Side-chain changes in a nanobody against a four-helix bundle

The starting design is a nanobody that sits across the two ends of its target's chain, with the CDR1 loop making most of the contact. The target is a four-helix bundle protein from Candidatus Curtissbacteria, possibly one domain of a larger protein. Every structure and effect on binding described here is a computed estimate, and none has been measured.

Target sequence: MIYDVTDLDVYNRALKALNLVYRLEKQIPNSHYRLAIQLTSAAEGIPAHIAEGFAKRRSIKEWRRYLDIAMGSSDETITQARAINVLSDHFVKIDKNLCNQVTSEYKIISKQLNKLKNNWVDYYKKI

Starting nanobody: QVQLVESGGGLVQPGRSLRLSCAASGYNIEFFRTAWYRQAPGKQRELVASINALDDTDYADSVKGRFTISRDNGKNTVYLQMNSLKPEDTAVYYCNVAHEKYWGQGTQVTVSS

Predicted complex (target, then binder):
Amino acid sequence: MIYDVTDLDVYNRALKALNLVYRLEKQIPNSHYRLAIQLTSAAEGIPAHIAEGFAKRRSIKEWRRYLDIAMGSSDETITQARAINVLSDHFVKIDKNLCNQVTSEYKIISKQLNKLKNNWVDYYKKI
Amino acid sequence: QVQLVESGGGLVQPGRSLRLSCAASGYNIEFFRTAWYRQAPGKQRELVASINALDDTDYADSVKGRFTISRDNGKNTVYLQMNSLKPEDTAVYYCNVAHEKYWGQGTQVTVSS
């Protein structure tokens, strides 16, 4: 196979972005542990959905469907980071700058996923 | 399969410019990192410039400010604009995709008085 999912820029970016997410997770107080779980589950889902869709990319419909799921997980990660930003008004341990970094990074990931969904050329059908 | 065809090399005088092209087929350049490498005789192949899916670029120190990498997704082509060429830029220039997995055949650039 000429492509490997590890060659795909958005996949690598989604994996690297987990470092920001885990740093933010460590700052969430135990009283809000469900928010920490929701954040990490959403963020971890993004590279997983990309990888599954990429494996099924012979069907452009399946590829695009999994990219939509990954975009949904990215938007959920953004929303969770915004909720944690609100929480930071009540817990000094939570760094608002880190919340903003997570939000900014996942907005970029969502844009990349949308471009990938819309602009992918299906070379399997051109043969 | 993936095919990469480099073009635009040649013999030029110092201070002049060249534009290299890497035309890809069977490969979606928009979503992957593409890089230009060069290899002078008797030297190791070195990274010159790279561009990723977000148009983030990186350059070797020796070419910063003189070379520009760019991409035309409609033509599935990556370019290297080489300005203010020096004799030290003489090399075979290679287009590379998939983190050193796939290479073109190269195009010769010769800068001499």

Residues are numbered sequentially along each chain, with no antibody numbering scheme. In CDR1, Phe31 and Phe32 lie against a largely nonpolar target patch that includes Tyr3, Leu8, Leu116 and Trp120. CDR2 reaches the target's Asp9, Arg13, Ile108 and Gln112, while Lys101 in CDR3 forms a salt bridge with the target's Asp7. This design is the first running best, against which mutants are compared.

1. With tyrosine in place of Gly26 and histidine in place of Phe32, both in CDR1, predicted binding is weaker. The mutant has no reliable placement on the target, so its contacts are unknown. Gly26 normally offers a backbone hydrogen bond to the target's Tyr3, and Phe32 rests against target Tyr3, Asp7, Leu8 and Trp120. The more polar histidine may suit that patch poorly, but either change could be responsible.

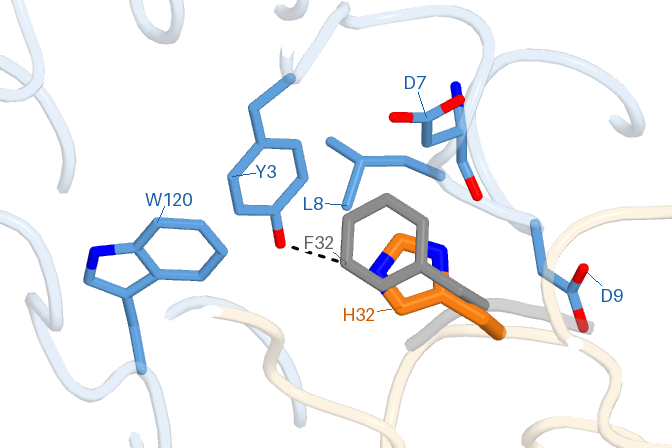
Histidine in place of Phe32 near target Tyr3, Leu8 and Trp120, with the old side chain gray, the new one orange and the target's residues blue. Dashes in these pictures mark polar contacts in a single prediction; the text counts only contacts that most of the models share.

2. This mutant has arginine in place of Phe31 and, in CDR3, aspartate in place of Tyr102. It comes out behind in the prediction, and its position is uncertain. Phe31 lies against target Lys115, Leu116, Asn119 and Trp120, while Tyr102 covers target Ile2 and hydrogen-bonds to its backbone. Putting charges beside these greasy side chains is plausibly costly.

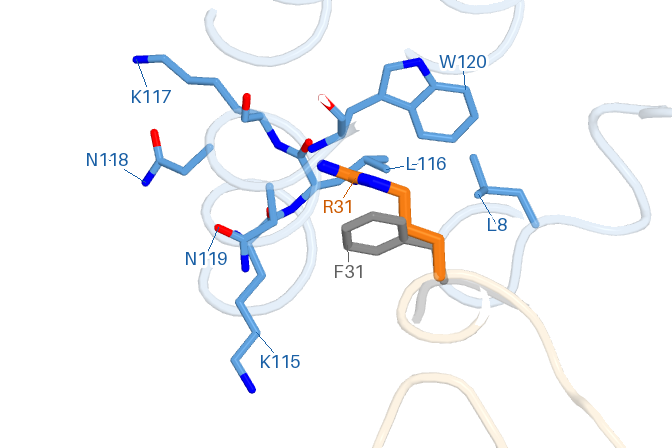
Arginine in place of Phe31, laid onto the earlier design's pose, near target Lys115, Leu116 and Trp120.

3. Tyrosine in place of Phe32, with glutamate in place of Leu54 in CDR2, leaves predicted binding about the same. The tyrosine keeps target Asp7 and Leu8 but trades Tyr3 and Trp120 for Ile2. The glutamate gives up target Arg13, stays against Ile108 and Gln112, and hydrogen-bonds to the latter. Gains and losses may cancel, so the running best stays.

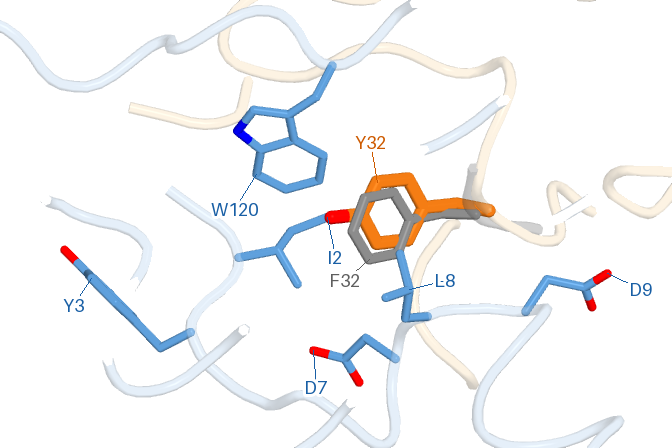
Tyrosine in place of Phe32, with target Ile2, Tyr3, Asp7, Leu8 and Trp120.

4. The modelled interaction gets weaker with isoleucine in place of Phe31 and tryptophan in place of Tyr102. No trustworthy arrangement emerges. Both replacements are hydrophobic, so shape may matter: branched isoleucine may not cover target Leu116 and Trp120 as the flat ring does, or tryptophan may fit badly beside target Ile2.

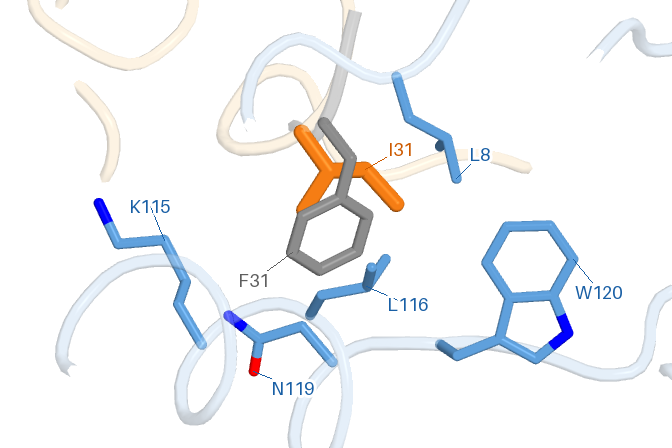
Isoleucine in place of Phe31, near target Leu8, Leu116 and Trp120.

5. Serine in place of Asn28 and methionine in place of Glu30, both in CDR1, give weaker predicted binding and an unsettled placement. Asn28 touches target Trp120 and Val121 and hydrogen-bonds to the Val121 backbone, while Glu30 hydrogen-bonds to target Asn119. Serine may be too short to do the first job, and methionine lacks the polar group for the second.

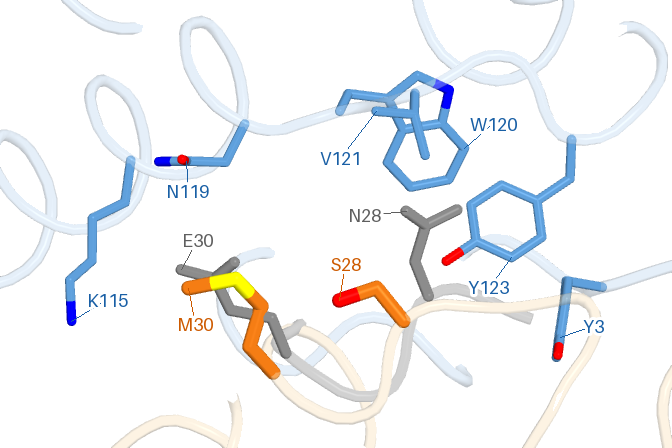
Serine in place of Asn28 and methionine in place of Glu30, near target Asn119, Trp120 and Val121.

6. A mutant with tyrosine in place of Phe31 and serine in place of Arg33 comes out behind in the prediction. Its position is again unreliable. The added hydroxyl may be awkward near target Leu116 and Trp120. Alternatively, although Arg33 only grazes target Asp9, its positive charge may help beside that acid.

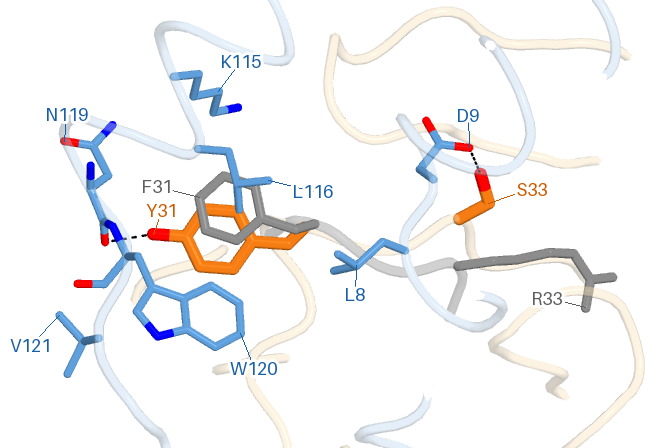
Tyrosine in place of Phe31 and serine in place of Arg33, with target Asp9, Leu116 and Trp120.

7. With phenylalanine in place of Ala53, in CDR2, the modelled interaction gets weaker and no dependable placement is found. Ala53 sits against target Asp9 and hydrogen-bonds to it through the backbone. This is a lone change, so the loss belongs to it. One inference is that the interface, as arranged in this design, cannot accommodate a ring here.

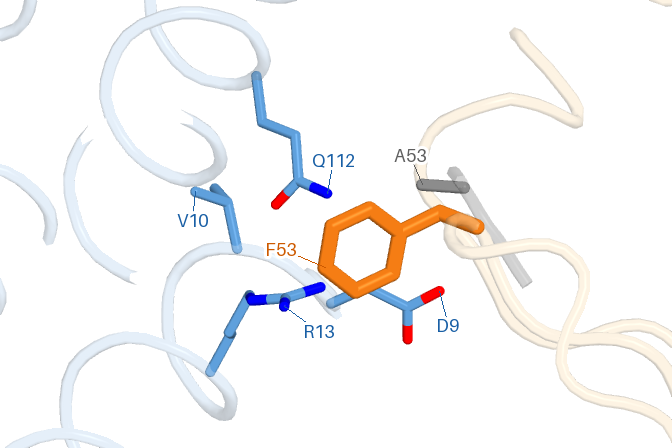
Phenylalanine in place of Ala53, near target Asp9, Arg13 and Gln112.

8. Predicted binding is weaker with histidine in place of Ala98, in CDR3. The mutant cannot be placed with confidence. Ala98 only brushes target Asp7, so there is little contact to lose. The larger ring may instead crowd that residue or disturb the nanobody's own loop.

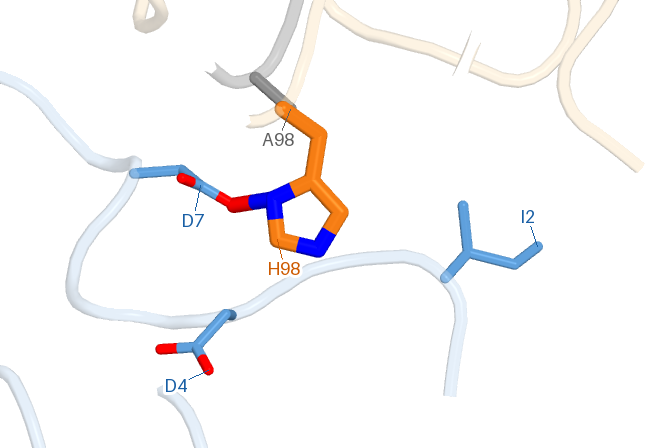
Histidine in place of Ala98, near target Ile2, Asp4 and Asp7.

9. Tyrosine in place of Gly26, now with aspartate in place of Arg33, comes out behind in the prediction. How it would sit is unclear. Glycine permits backbone shapes that tyrosine resists, which could matter for its hydrogen bond to target Tyr3. The new aspartate could also repel target Asp9. Neither change is tested alone.

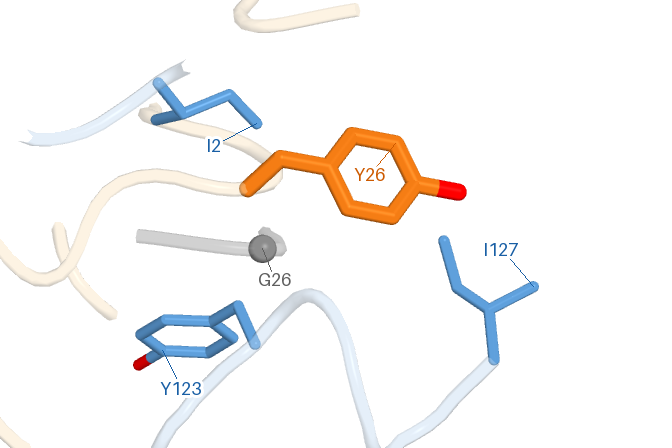
Tyrosine in place of Gly26, with target Ile2, Tyr123 and Ile127.

10. With valine in place of Phe32 and glycine in place of Asn52, in CDR2, the modelled interaction gets much stronger. Valine touches target Ile2 and Asp7, giving up Tyr3, Leu8 and Trp120, and position 52 still only skims target Asp9. The nanobody's Tyr27 gains a hydrogen bond to target Asp7, and its Gly26 pairs with the backbone of target Met1, while its Asn28 leaves target Val121. Smaller side chains may let the loops settle better, though the credit cannot be divided. Both changes enter the running best.

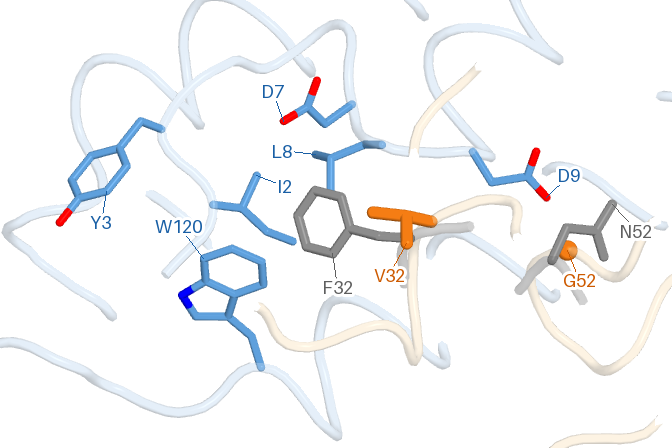
Valine in place of Phe32, with target Ile2, Tyr3, Asp7, Leu8 and Trp120.

11. Proline in place of Phe31, with asparagine in place of His99 in CDR3, makes predicted binding stronger. Proline keeps the backbone hydrogen bond with target Asp9 but lies against target Tyr3, Leu8 and Tyr123, leaving the phenylalanine's former partners. The nanobody's Glu30 swaps target Asn119 for a salt bridge with target Lys115. Asn99, meanwhile, loses the histidine's hydrogen bond to target Asn12. Proline's compact, rigid ring may suit the target's tyrosines and steady CDR1, but its effect is not isolated. Both changes are carried forward.

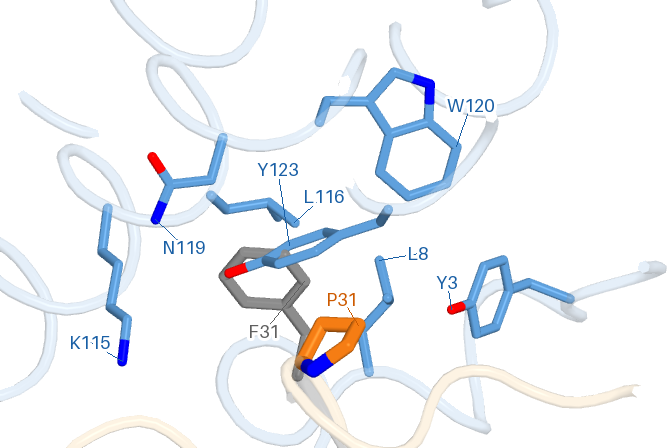
Proline in place of Phe31, with target Tyr3, Leu8, Trp120 and Tyr123.

12. The mutant with tyrosine in place of both Glu30 and Pro31 comes out far behind in the prediction. Tyr30 hydrogen-bonds to target Lys115 but cannot form the salt bridge, and contact with target Tyr123 is lost. Tyr31 reaches target Ile2, Leu116, Asn119 and Trp120, abandoning Tyr3, Leu8 and Tyr123. The nanobody's Tyr27 and Asn28 also release target Tyr3. The new contacts apparently do not make up for the lost charge pair and loop arrangement.

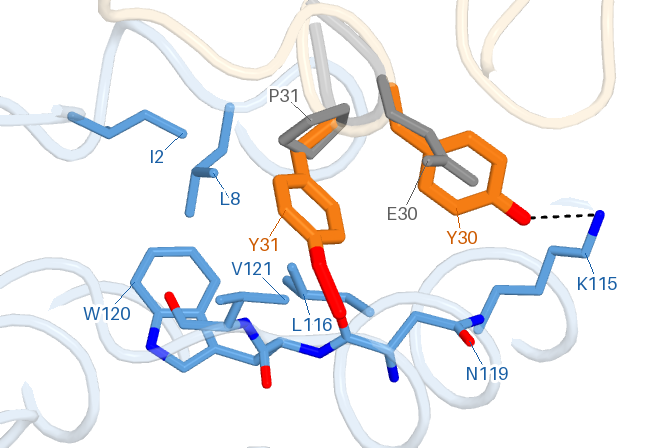
Tyrosine in place of Glu30 and Pro31, near target Lys115, Leu116, Asn119 and Trp120.

13. With phenylalanine in place of Ala53, tried on the current running best, the modelled interaction gets stronger. Backbone hydrogen bonds to target Asp9 and Lys115 remain, and the ring adds contact with target Gln112, Lys115, Leu116 and Tyr123. The nanobody's Glu30 also gains a hydrogen bond to Tyr123. The change is kept, although the same one lost ground in mutant 7. Phe31 then lay against target Lys115 and Leu116, so replacing it may have freed this surface.

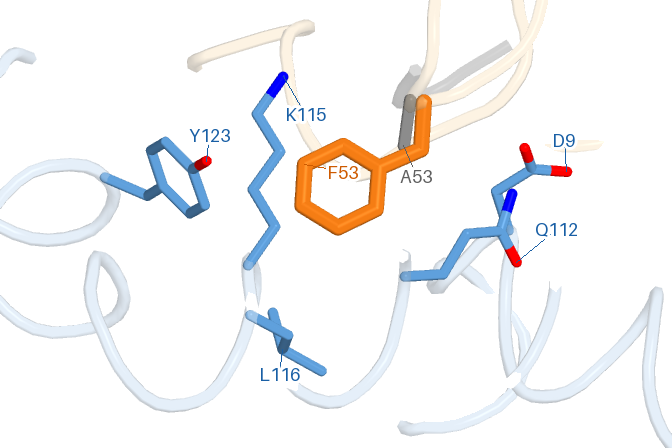
Phenylalanine in place of Ala53, with target Asp9, Gln112, Lys115, Leu116 and Tyr123.

14. Predicted binding is weaker with glycine in place of Phe53. The backbone hydrogen bonds to target Asp9 and Lys115 survive, but all of the ring's packing disappears, as does the hydrogen bond from the nanobody's Glu30 to target Tyr123. This supports the inference that the side chain itself contributes in this setting.

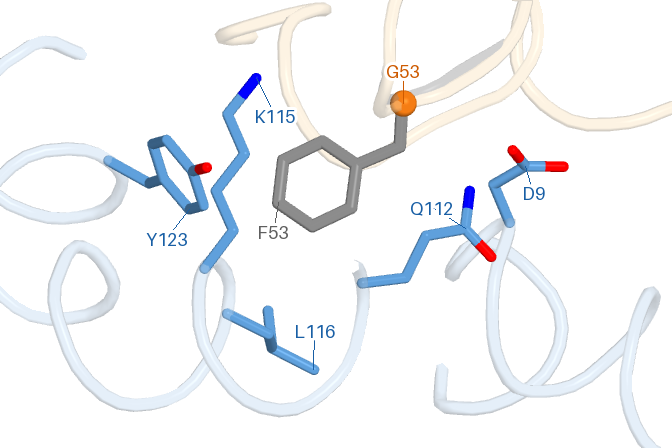
Glycine in place of Phe53, with target Asp9, Gln112, Lys115, Leu116 and Tyr123.

15. Serine in place of Gly52 and asparagine in place of Leu54 come out behind in the prediction. Serine makes only glancing contact with target Asp9, Arg13 and Gln112, and asparagine hydrogen-bonds to Gln112 where leucine rested against it. Farther off, the nanobody's Asn28, Pro31 and Val32 lose contact with target Tyr3. A side chain at 52 may shift how the loops sit, though the two changes cannot be separated.

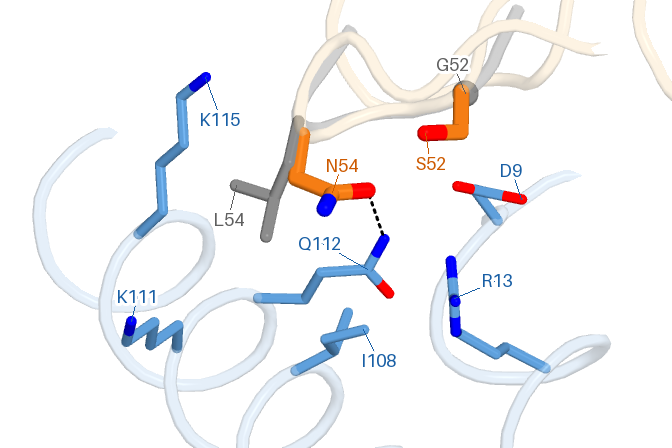
Serine in place of Gly52 and asparagine in place of Leu54, near target Asp9, Arg13 and Gln112.

16. With glycine in place of Leu54 and phenylalanine in place of Tyr102, the modelled interaction is essentially unchanged. Position 54 loses most of its contact with target Gln112, and neither ring at 102 touches the target consistently. Both side chains seem to matter little in this arrangement, and the running best is retained.

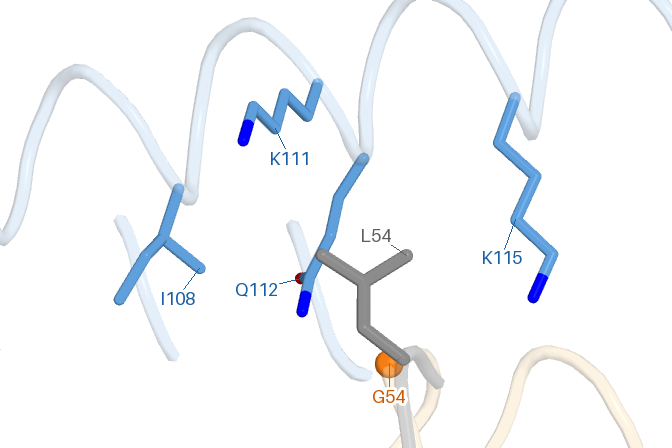
Glycine in place of Leu54, near target Ile108, Lys111, Gln112 and Lys115.

The overall best is mutant 13, which differs from the start by Pro31, Val32, Gly52, Phe53 and Asn99. Its predicted binding is much stronger than the starting design's, and its interface is modelled with confidence.

Final nanobody: QVQLVESGGGLVQPGRSLRLSCAASGYNIEPVRTAWYRQAPGKQRELVASIGFLDDTDYADSVKGRFTISRDNGKNTVYLQMNSLKPEDTAVYYCNVANEKYWGQGTQVTVSS

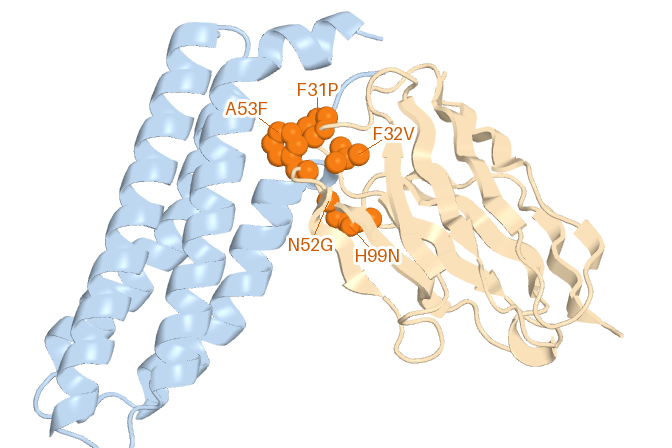
The whole final complex, with the target pale blue, the nanobody pale orange and the side chains that differ from the start as orange spheres.

For this target, the predictions favor compact nonpolar residues at nanobody positions 31 and 32, against target Tyr3, with position 31 also meeting target Tyr123 and the backbone of Asp9. Once those are in place, they favor phenylalanine at 53 to cover target Gln112, Lys115, Leu116 and Tyr123, with glycine beside it at 52. Only the phenylalanine's benefit is shown by single changes.

Complementary polar groups surround this core in the best model. The nanobody's Glu30 pairs with target Lys115, Arg33 with target Asp9, Asp56 with target Arg13, and Lys101 with target Asp4 and Asp7. Its Tyr27 lies on target Tyr3 and hydrogen-bonds to Asp7. Positions 54 and 102 appear more forgiving in the final arrangement.

The predictions disfavor histidine at 98 and a ring at 53 in the starting setting, where Phe31 and Phe32 are still present. On the less certain evidence of paired changes, they also argue against tyrosine at 26 or 31, removing the charge at 30 or 33, and shifts that pull CDR1 away from target Tyr3 in the final arrangement.